User: My target is a SpoIIAA-like protein from Ohtaekwangia, possibly a single domain of it: MIDFIRDYVKIIHNAQAACLEVTFKGFVSYDELVEAVEYEIKLIQHYKLKKCLINLRDMRVYPEGGEEYIKAVWFPGVIKSGIRATAFIVPDDLFGKMSMQEAHSYTLESEVMNYDHFNDQDTAMKWLESVTMAMSSSI

My starting nanobody is: QVQLVESGGGLVQAGGSLRLSCAASGFKLSDYSTYWYRQAPGKEREWVAAILYVVDLTEYADSVKGRFTISRDNAKNTVYLQMNSLKPEDTAVYYCYVIGQGTYWGQGTQVTVSA

Co-folded model of the target and the binder:
């Protein structure tokens, strides 16, 4: 499958890191968010990926209705697809950061996906590697 | 040509049930995720339910969880929304929505729930 490149998003398979990399940019409408999430799930399934890196720095907040969509569809969807760890790169400003953390307040009961929020890609990628290594090594 | 046609709307008393259908022509619904949305007069369109084809997952908005069930019949190329325990606040035009090689909306079907 090919990478998904649009004016509002890049969805890239990082084969070296075995990771899905998603970068949102500018204003993202609700329909655009849905389109992106659908493609993310397809790529995750196709390449059997366990890790996501989601860069939201330049988007700031989800579109209206987007928080509910992320909680109700994205989280269960990527967990069912096999994702075990997700790193979110969030806006630096206080309101943007708090908005993203609220949108990502998801509770897992029987399926475990570790997720956390970061200010930069290098820290996020190191965390993704360490958390997935710990999961496979400790079992 | 791609077409989505909703049906099954109508007038029903609170506590009643309706089943909406979204029939597709020009493509196979089994190859795409299908979403139900609704829009009440003067309000923004809101998501109701989804059936994701890739991971065979169904999900619902909190306001309808436990009352509505989305399903798909591949032989009839149709997605259904079974609506039980209907409330006046469920009154809206209901749309099916498919995203794939493009974005497609049906024309909508009116659901009216009387007190």
């Amino acid at each position: 499958m090919i990478d998904f490149i649009r004016d509002y998003v890049k969805i890239i398979h990082n084969a070296q890191a075995a990771c899905l990399e998603v970068t949102f940019k500018g204003f993202v409408s609700y329909d655009e968010l849905v389109e992106a999430v659908e493609y993310e799930i397809k790529l995750i399934q196709h390449y059997k990926l366990k890790k996501c890196l989601i860069n939201l720095r330049d988007m700031r907040v989800y579109p209206e209705g987007g928080e509910e969509y992320i909680k109700a569809v994205w989280f269960p969807g990527v967990i069912k697809s096999g994702i075990r760890a997700t790193a979110f790169i969030v806006p630096d400003d206080l309101f943007g950061k708090m908005s993203m953390q609220e949108a990502h307040s998801y509770t897992l009961e029987s399926e475990v996906m570790n997720y956390d929020h970061f200010n930069d890609q290098d820290t996020a990628m190191k965390w993704l590697e360490s958390v997935t290594m710990a999961m496979s090594s400790s079992i | 040509q791609v077409q989505l046609v909703e049906s099954g709307g109508g007038l029903v008393q609170a506590g009643g049930s309706l089943r909406l259908s979204c029939a597709a022509s020009g493509f196979k619904l089994s190859d795409y995720s299908t979403y139900w949305y609704r829009q009440a007069p003067g309000k923004e369109r809101e998501w109701v339910a989804a059936i994701l084809y890739v991971v065979d997952l169904t999900e619902y908005a909190d306001s309808v969880k436990g009352r509505f069930t989305i399903s798909r019949d591949n032989a009839k190329n149709t997605v259904y929304l079974q609506m039980n325990s209907l409330k006046p606040e469920d009154t809206a035009v209901y749309y099916c929505y498919v995203i794939g090689q493009g974005t497609y909306w049906g024309q909508g079907t009116q659901v009216t729930v009387s007190a």

What is the site like?

Advisor: It is mostly helical. The target offers acidic residues (Asp31, Glu35, Glu38), lysines (Lys42, Lys80), polar Gln45, and nonpolar or aromatic surface (Val34, Ile41, Tyr69, Val73). Numbering is sequential along each chain, with no antibody scheme. Every structure and outcome here is computed, and none is measured.

User: Describe how the Leu57→Glu variant binds compared with the starting nanobody.

Advisor: It is predicted to bind more weakly, so the start stays. The edit puts a charge in place of a hydrophobic CDR2 side chain. Neither design has a reliable placement on the target, so contacts cannot explain the drop.

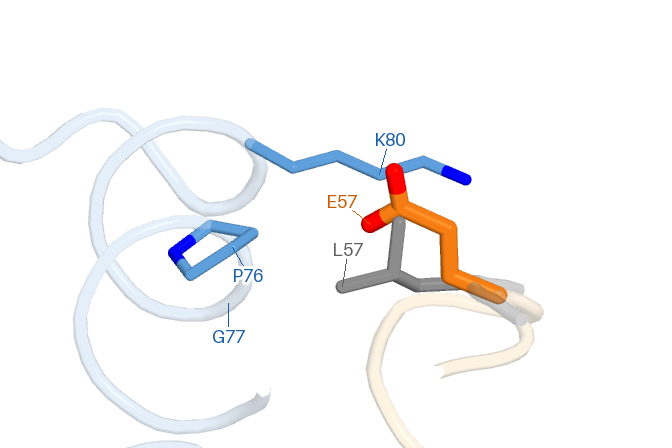
Leu57→Glu near target Pro76, Gly77 and Lys80, with the old side chain gray, the new one orange and target residues blue. The close-ups each come from a single predicted structure, whose polar contacts are dashed; the description keeps to bonds found in a majority of the models.

User: Would you call Tyr35→Ile a stronger or weaker binder?

Advisor: Weaker, by prediction, and it is set aside. This CDR1 position loses an aromatic ring and a hydroxyl, but the pose is uncertain both before and after, so I cannot name a lost contact.

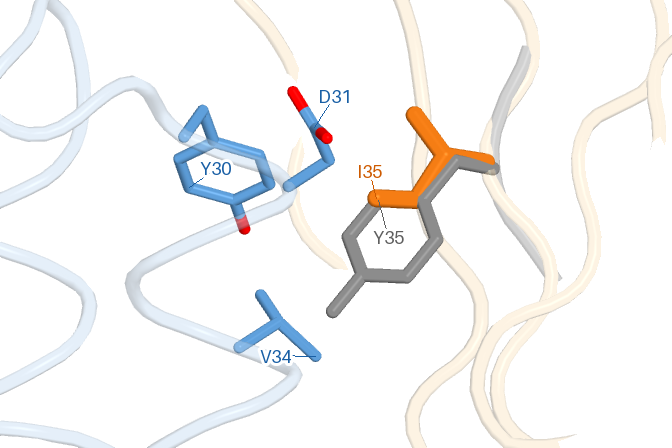
Tyr35→Ile with target Tyr30, Asp31 and Val34, the old binder laid onto the new pose.

User: Is Leu52→Tyr/Ile99→Arg likely to harm binding?

Advisor: Yes, it is predicted to be harmful, and the start remains the best design so far. CDR2 gains a ring and CDR3 a positive charge, with no dependable pose emerging. Their effects cannot be separated.

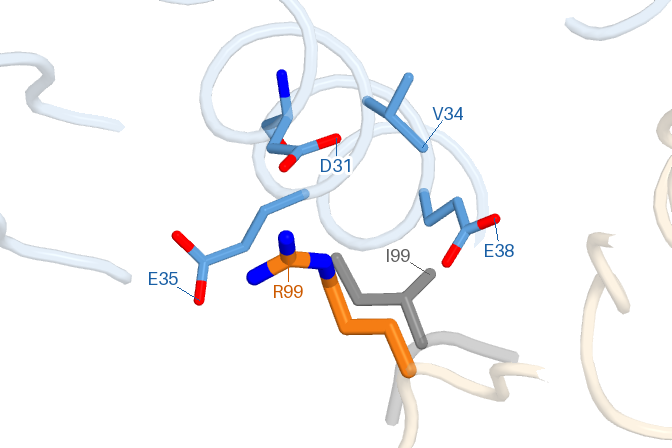
Ile99→Arg with target Asp31, Val34, Glu35 and Glu38.

User: Explain briefly how Tyr53→Asn/Leu57→Lys changes binding.

Advisor: It erodes predicted binding, so neither CDR2 edit is kept. Both swap hydrophobic surface for polar groups, but the nanobody's placement remains too uncertain to show why it does worse.

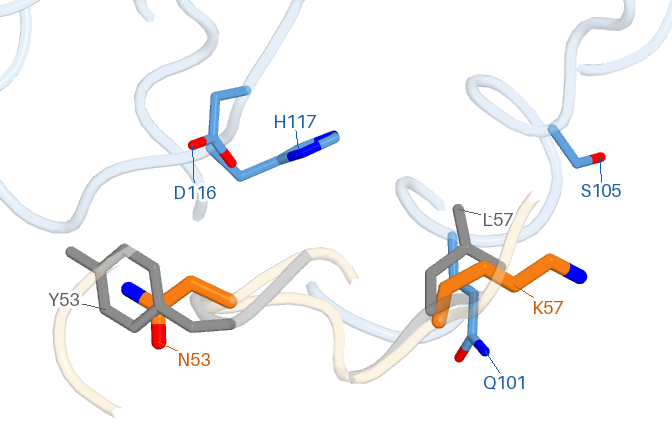
Tyr53→Asn/Leu57→Lys with target Gln101, Ser105, Asp116 and His117, the old binder laid onto the new pose.

User: How does Tyr53→Glu/Val54→Leu bind compared with the best design so far?

Advisor: More tightly, as modelled, and both edits carry forward. A well-defined pose now appears. In CDR2, Leu54 rests against target Ile41 and Lys42, and its backbone hydrogen-bonds to target Gln45. Glu53 makes no consistent contact. Leucine plausibly suits the isoleucine and the lysine's hydrocarbon stem, but either edit could be behind the gain.

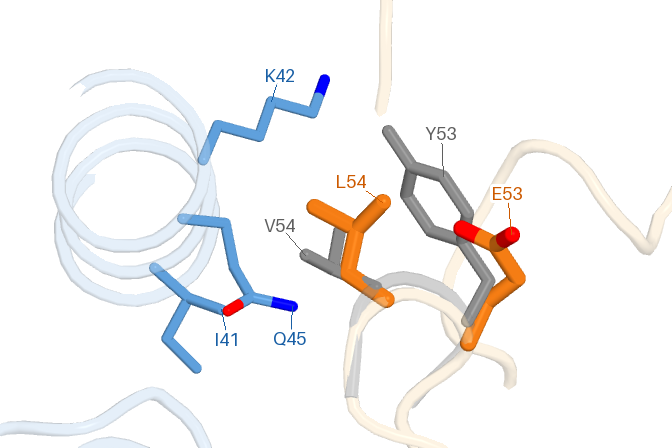
Tyr53→Glu/Val54→Leu with target Ile41, Lys42 and Gln45.

User: Would Leu54→Val/Thr103→Lys make that design stronger or weaker?

Advisor: Stronger, in the prediction, making this the best design so far. In CDR3, Thr103 only grazes target Asp31, whereas Lys103 forms a salt bridge with target Glu35. Val54 keeps the backbone hydrogen bond to target Gln45 and leans on that residue instead of Ile41 and Lys42. The backbone of binder Gly100 also gains a hydrogen bond to target Lys42. Matching a positive charge to the acidic patch is an appealing explanation, though this variant does not isolate it.

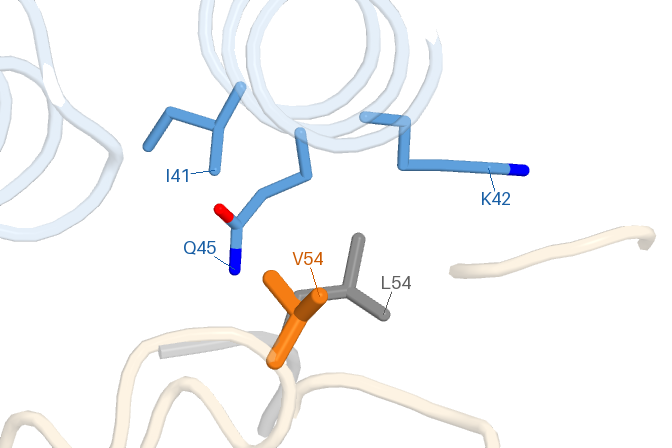
Leu54→Val with target Ile41, Lys42 and Gln45.

User: Is Val54→His/Tyr97→Trp likely to be harmful?

Advisor: Yes, the predicted loss is large, and both edits are dropped. Beforehand, binder Val54 sits against target Gln45, and Tyr97 in CDR3 just brushes target Val34. Afterward there is no trustworthy pose. Both replacements are bulkier, so crowding at either position is possible.

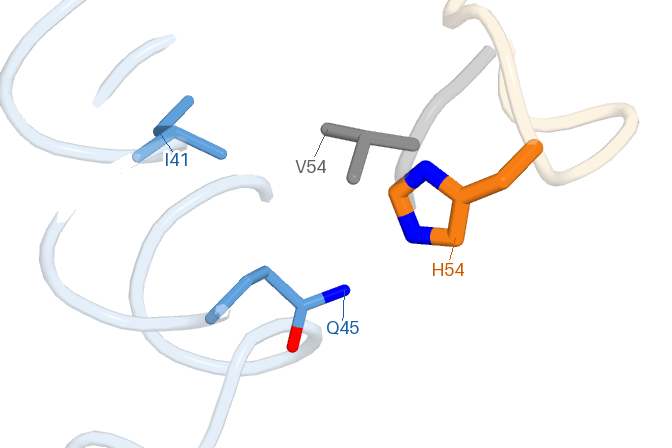
Val54→His with target Ile41 and Gln45, the variant laid onto the earlier pose.

User: What does Lys103→Arg do to binding?

Advisor: It sharply erodes predicted binding, so lysine stays. Lys103 pairs with target Glu35, while the arginine variant has no reliable placement at all. Since both are positive, charge alone seems insufficient. Arginine's broad, flat guanidinium group may fit less well than lysine's compact amine.

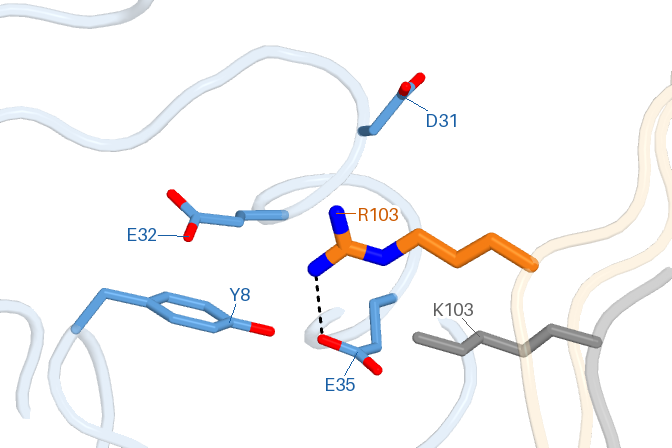
Lys103→Arg with target Tyr8, Asp31, Glu32 and Glu35.

User: Describe how Val54→Met/Val55→Lys compares with the best design so far.

Advisor: It is expected to bind far more weakly and is not kept. Both CDR2 valines touch target Gln45. Val55 also lies against target Lys80 and Ser81, with a backbone hydrogen bond to Lys80. The variant loses its defined pose. A new lysine might be repelled by target Lys80, or the longer side chains might not fit, but neither edit can be singled out.

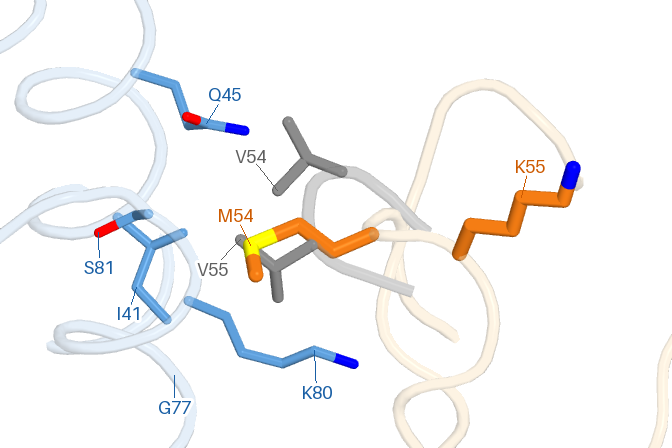
Val54→Met/Val55→Lys with target Ile41, Gln45, Lys80 and Ser81, the variant laid onto the earlier pose.

User: With Gly102→Asp, is the binder stronger or weaker?

Advisor: Stronger, as computed, and Asp102 carries forward. This CDR3 position has no consistent target contact as either residue. Elsewhere, binder Val54 picks up target Ile41 and Lys42, while binder Leu57 loses touch with target Lys80. Replacing flexible glycine may restrain the loop, but the contacts give no direct explanation.

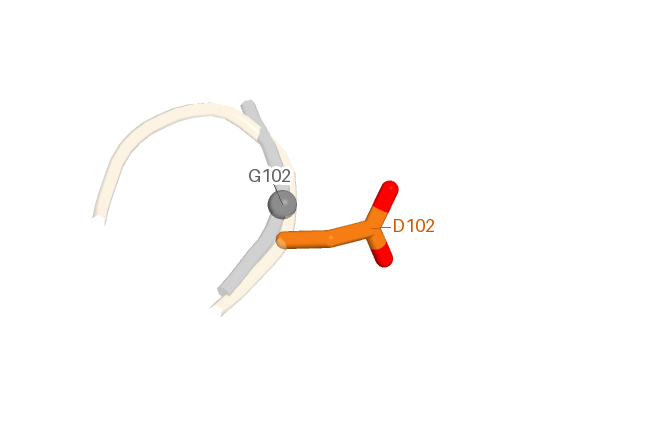
Gly102→Asp, with no target residue close enough to draw.

User: Should I expect Val55→Leu/Ile99→Leu to harm binding?

Advisor: Yes, the predicted harm is severe, so both are discarded. Binder Val55 nestles among target Ile41, Gln45, Lys80 and Ser81, and Ile99 lies along target Glu35 and Glu38. With the leucines, the placement becomes uncertain. Both edits preserve hydrophobicity while moving the side-chain branch outward, which suggests that shape matters in at least one of these positions.

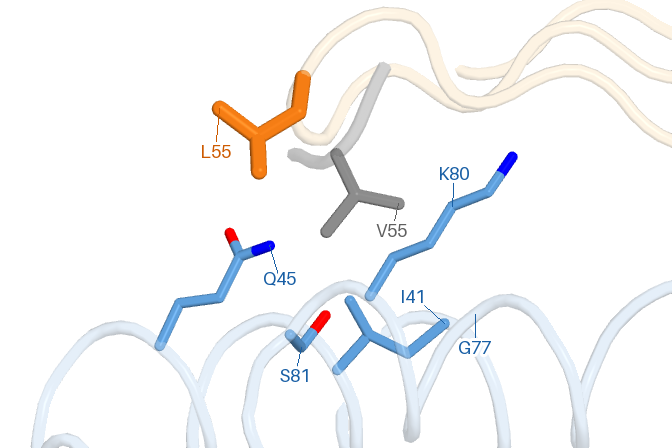
Val55→Leu with target Ile41, Gln45, Lys80 and Ser81.

User: Briefly, how does Ile99→Val/Gly100→Leu change binding?

Advisor: It greatly weakens modelled binding, and neither edit stays. Before the change, binder Ile99 contacts target Glu35 and Glu38, and the Gly100 backbone hydrogen-bonds to target Lys42. No convincing pose remains afterward. Valine may cover too little surface, or leucine may disturb a CDR3 shape that glycine allows.

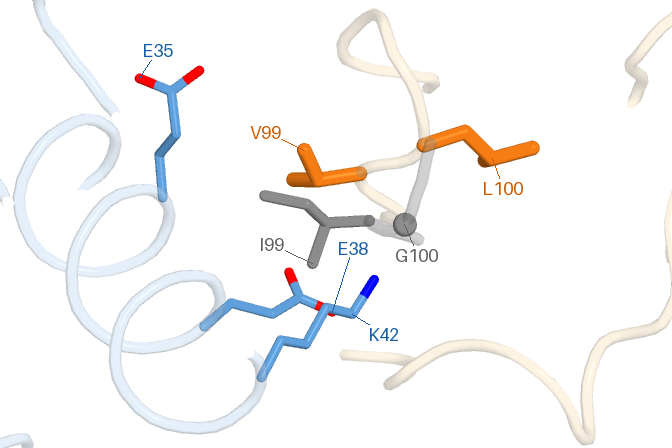
Ile99→Val/Gly100→Leu with target Glu35, Glu38 and Lys42.

User: How does the Leu52→Ile variant bind relative to the best design so far?

Advisor: About equally well, by prediction, so Leu52 stays. Either side chain rests on target Val73, suggesting that this CDR2 contact tolerates a change in branching. Binder Leu57 regains its contact with target Lys80, while binder Gly100 loses its hydrogen bond to target Lys42.

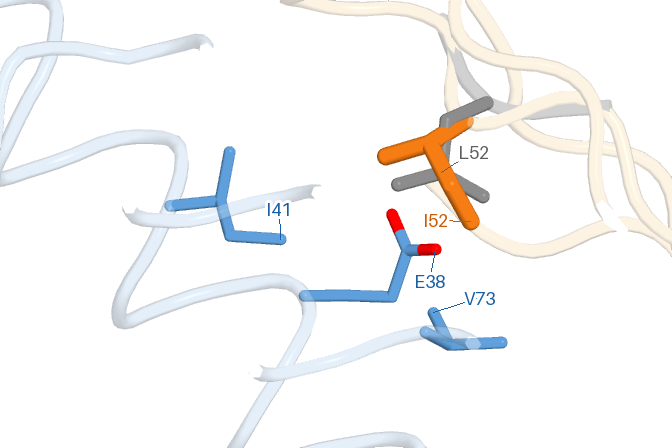
Leu52→Ile with target Glu38, Ile41 and Val73.

User: Would Ser33→Leu/Lys103→Arg give a stronger or weaker binder?

Advisor: Much weaker, according to the prediction, and it is set aside. Ser33 in CDR1 hydrogen-bonds to target Glu38, and Lys103 pairs with target Glu35, but the variant cannot be placed reliably. Leucine lacks serine's hydroxyl. However, the arginine edit causes a large loss by itself, so this says little about position 33.

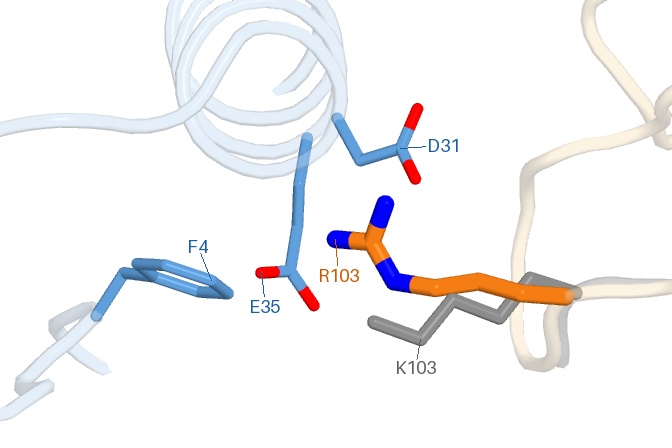
Lys103→Arg with target Phe4, Asp31 and Glu35, the variant laid onto the earlier pose.

User: Is Glu53→Tyr likely to be harmful?

Advisor: No, it is predicted to be beneficial and is kept. Glu53 has no regular partner, while the restored CDR2 tyrosine lightly touches target Glu38 and Lys42. Such faint contact explains little, though removing a negative charge near target Glu38 may help. The result also shows that an edit accepted as half of a pair need not be the best choice for its position.

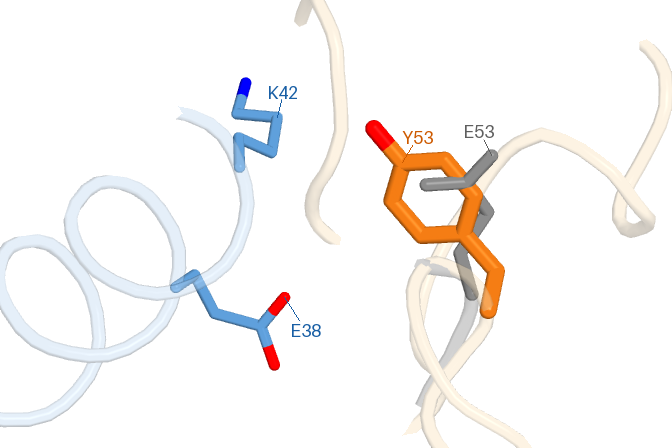
Glu53→Tyr with target Glu38 and Lys42.

User: Explain how Tyr35→Phe changes binding.

Advisor: It badly erodes predicted binding, so tyrosine stays. Binder Tyr35 fits against target Val34, Glu38 and Tyr69 and hydrogen-bonds to the latter two. With phenylalanine, the pose is no longer well defined. Only the hydroxyl is removed, so those hydrogen bonds probably anchor the interface.

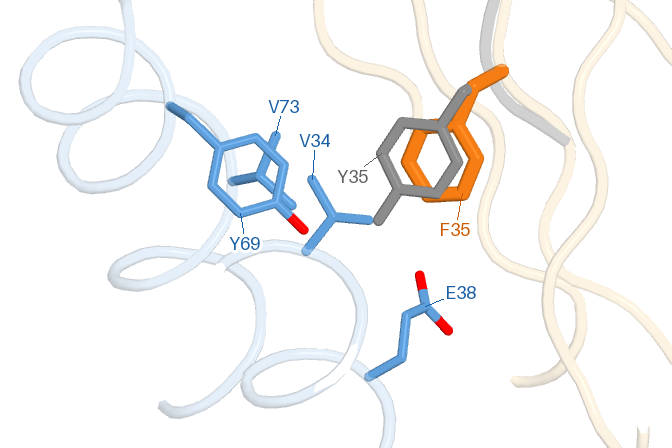
Tyr35→Phe with target Val34, Glu38, Tyr69 and Val73, the variant laid onto the earlier pose.

User: Which design is best overall?

Advisor: The one that Glu53→Tyr produces: QVQLVESGGGLVQAGGSLRLSCAASGFKLSDYSTYWYRQAPGKEREWVAAILYVVDLTEYADSVKGRFTISRDNAKNTVYLQMNSLKPEDTAVYYCYVIGQDKYWGQGTQVTVSA

It is predicted to bind far better than the start, with a confidently modelled interface. Because positions 53 and 54 return to their original residues, it differs from the start only by Gly102→Asp/Thr103→Lys.

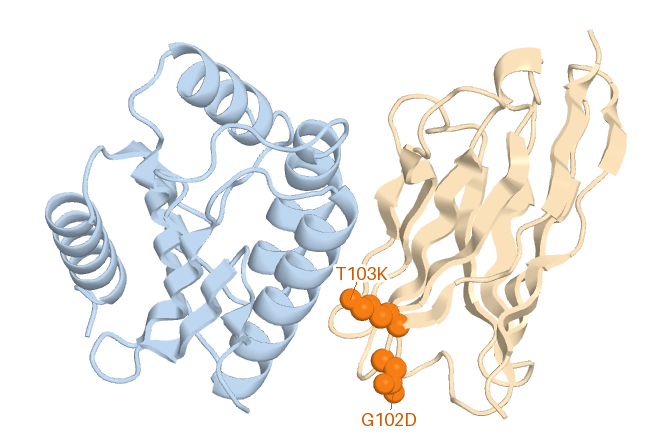
The whole final complex, with the target pale blue, the binder pale orange and side chains that differ from the start as orange spheres.

User: What does this target want from a binder?

Advisor: The predictions favor precise polar partners for its acidic patch: lysine at binder position 103 for target Glu35, and tyrosine at 35 for target Glu38 and Tyr69. Binder Ser33 and Ile99 add a hydrogen bond and packing there, though neither is varied alone. Around target Ile41, Gln45 and Lys80, the favored design uses compact valines at 54 and 55, while leucine or isoleucine at 52 suits target Val73. Aspartate at 102 and tyrosine at 53 are also favored, despite little or no direct contact.

The modelled interface draws on the framework too, although no variant probes it. Binder Tyr37 and Trp47 lie against target Tyr30, Trp47 also covers target Ala72 and Val73, and binder Arg45 forms a salt bridge with target Asp31.

The predictions argue against arginine at 103 and phenylalanine at 35, however conservative those edits look. With less certainty, since the evidence comes from paired edits, they also discourage histidine or methionine at 54, longer side chains at 55, and replacing Ile99 or Gly100.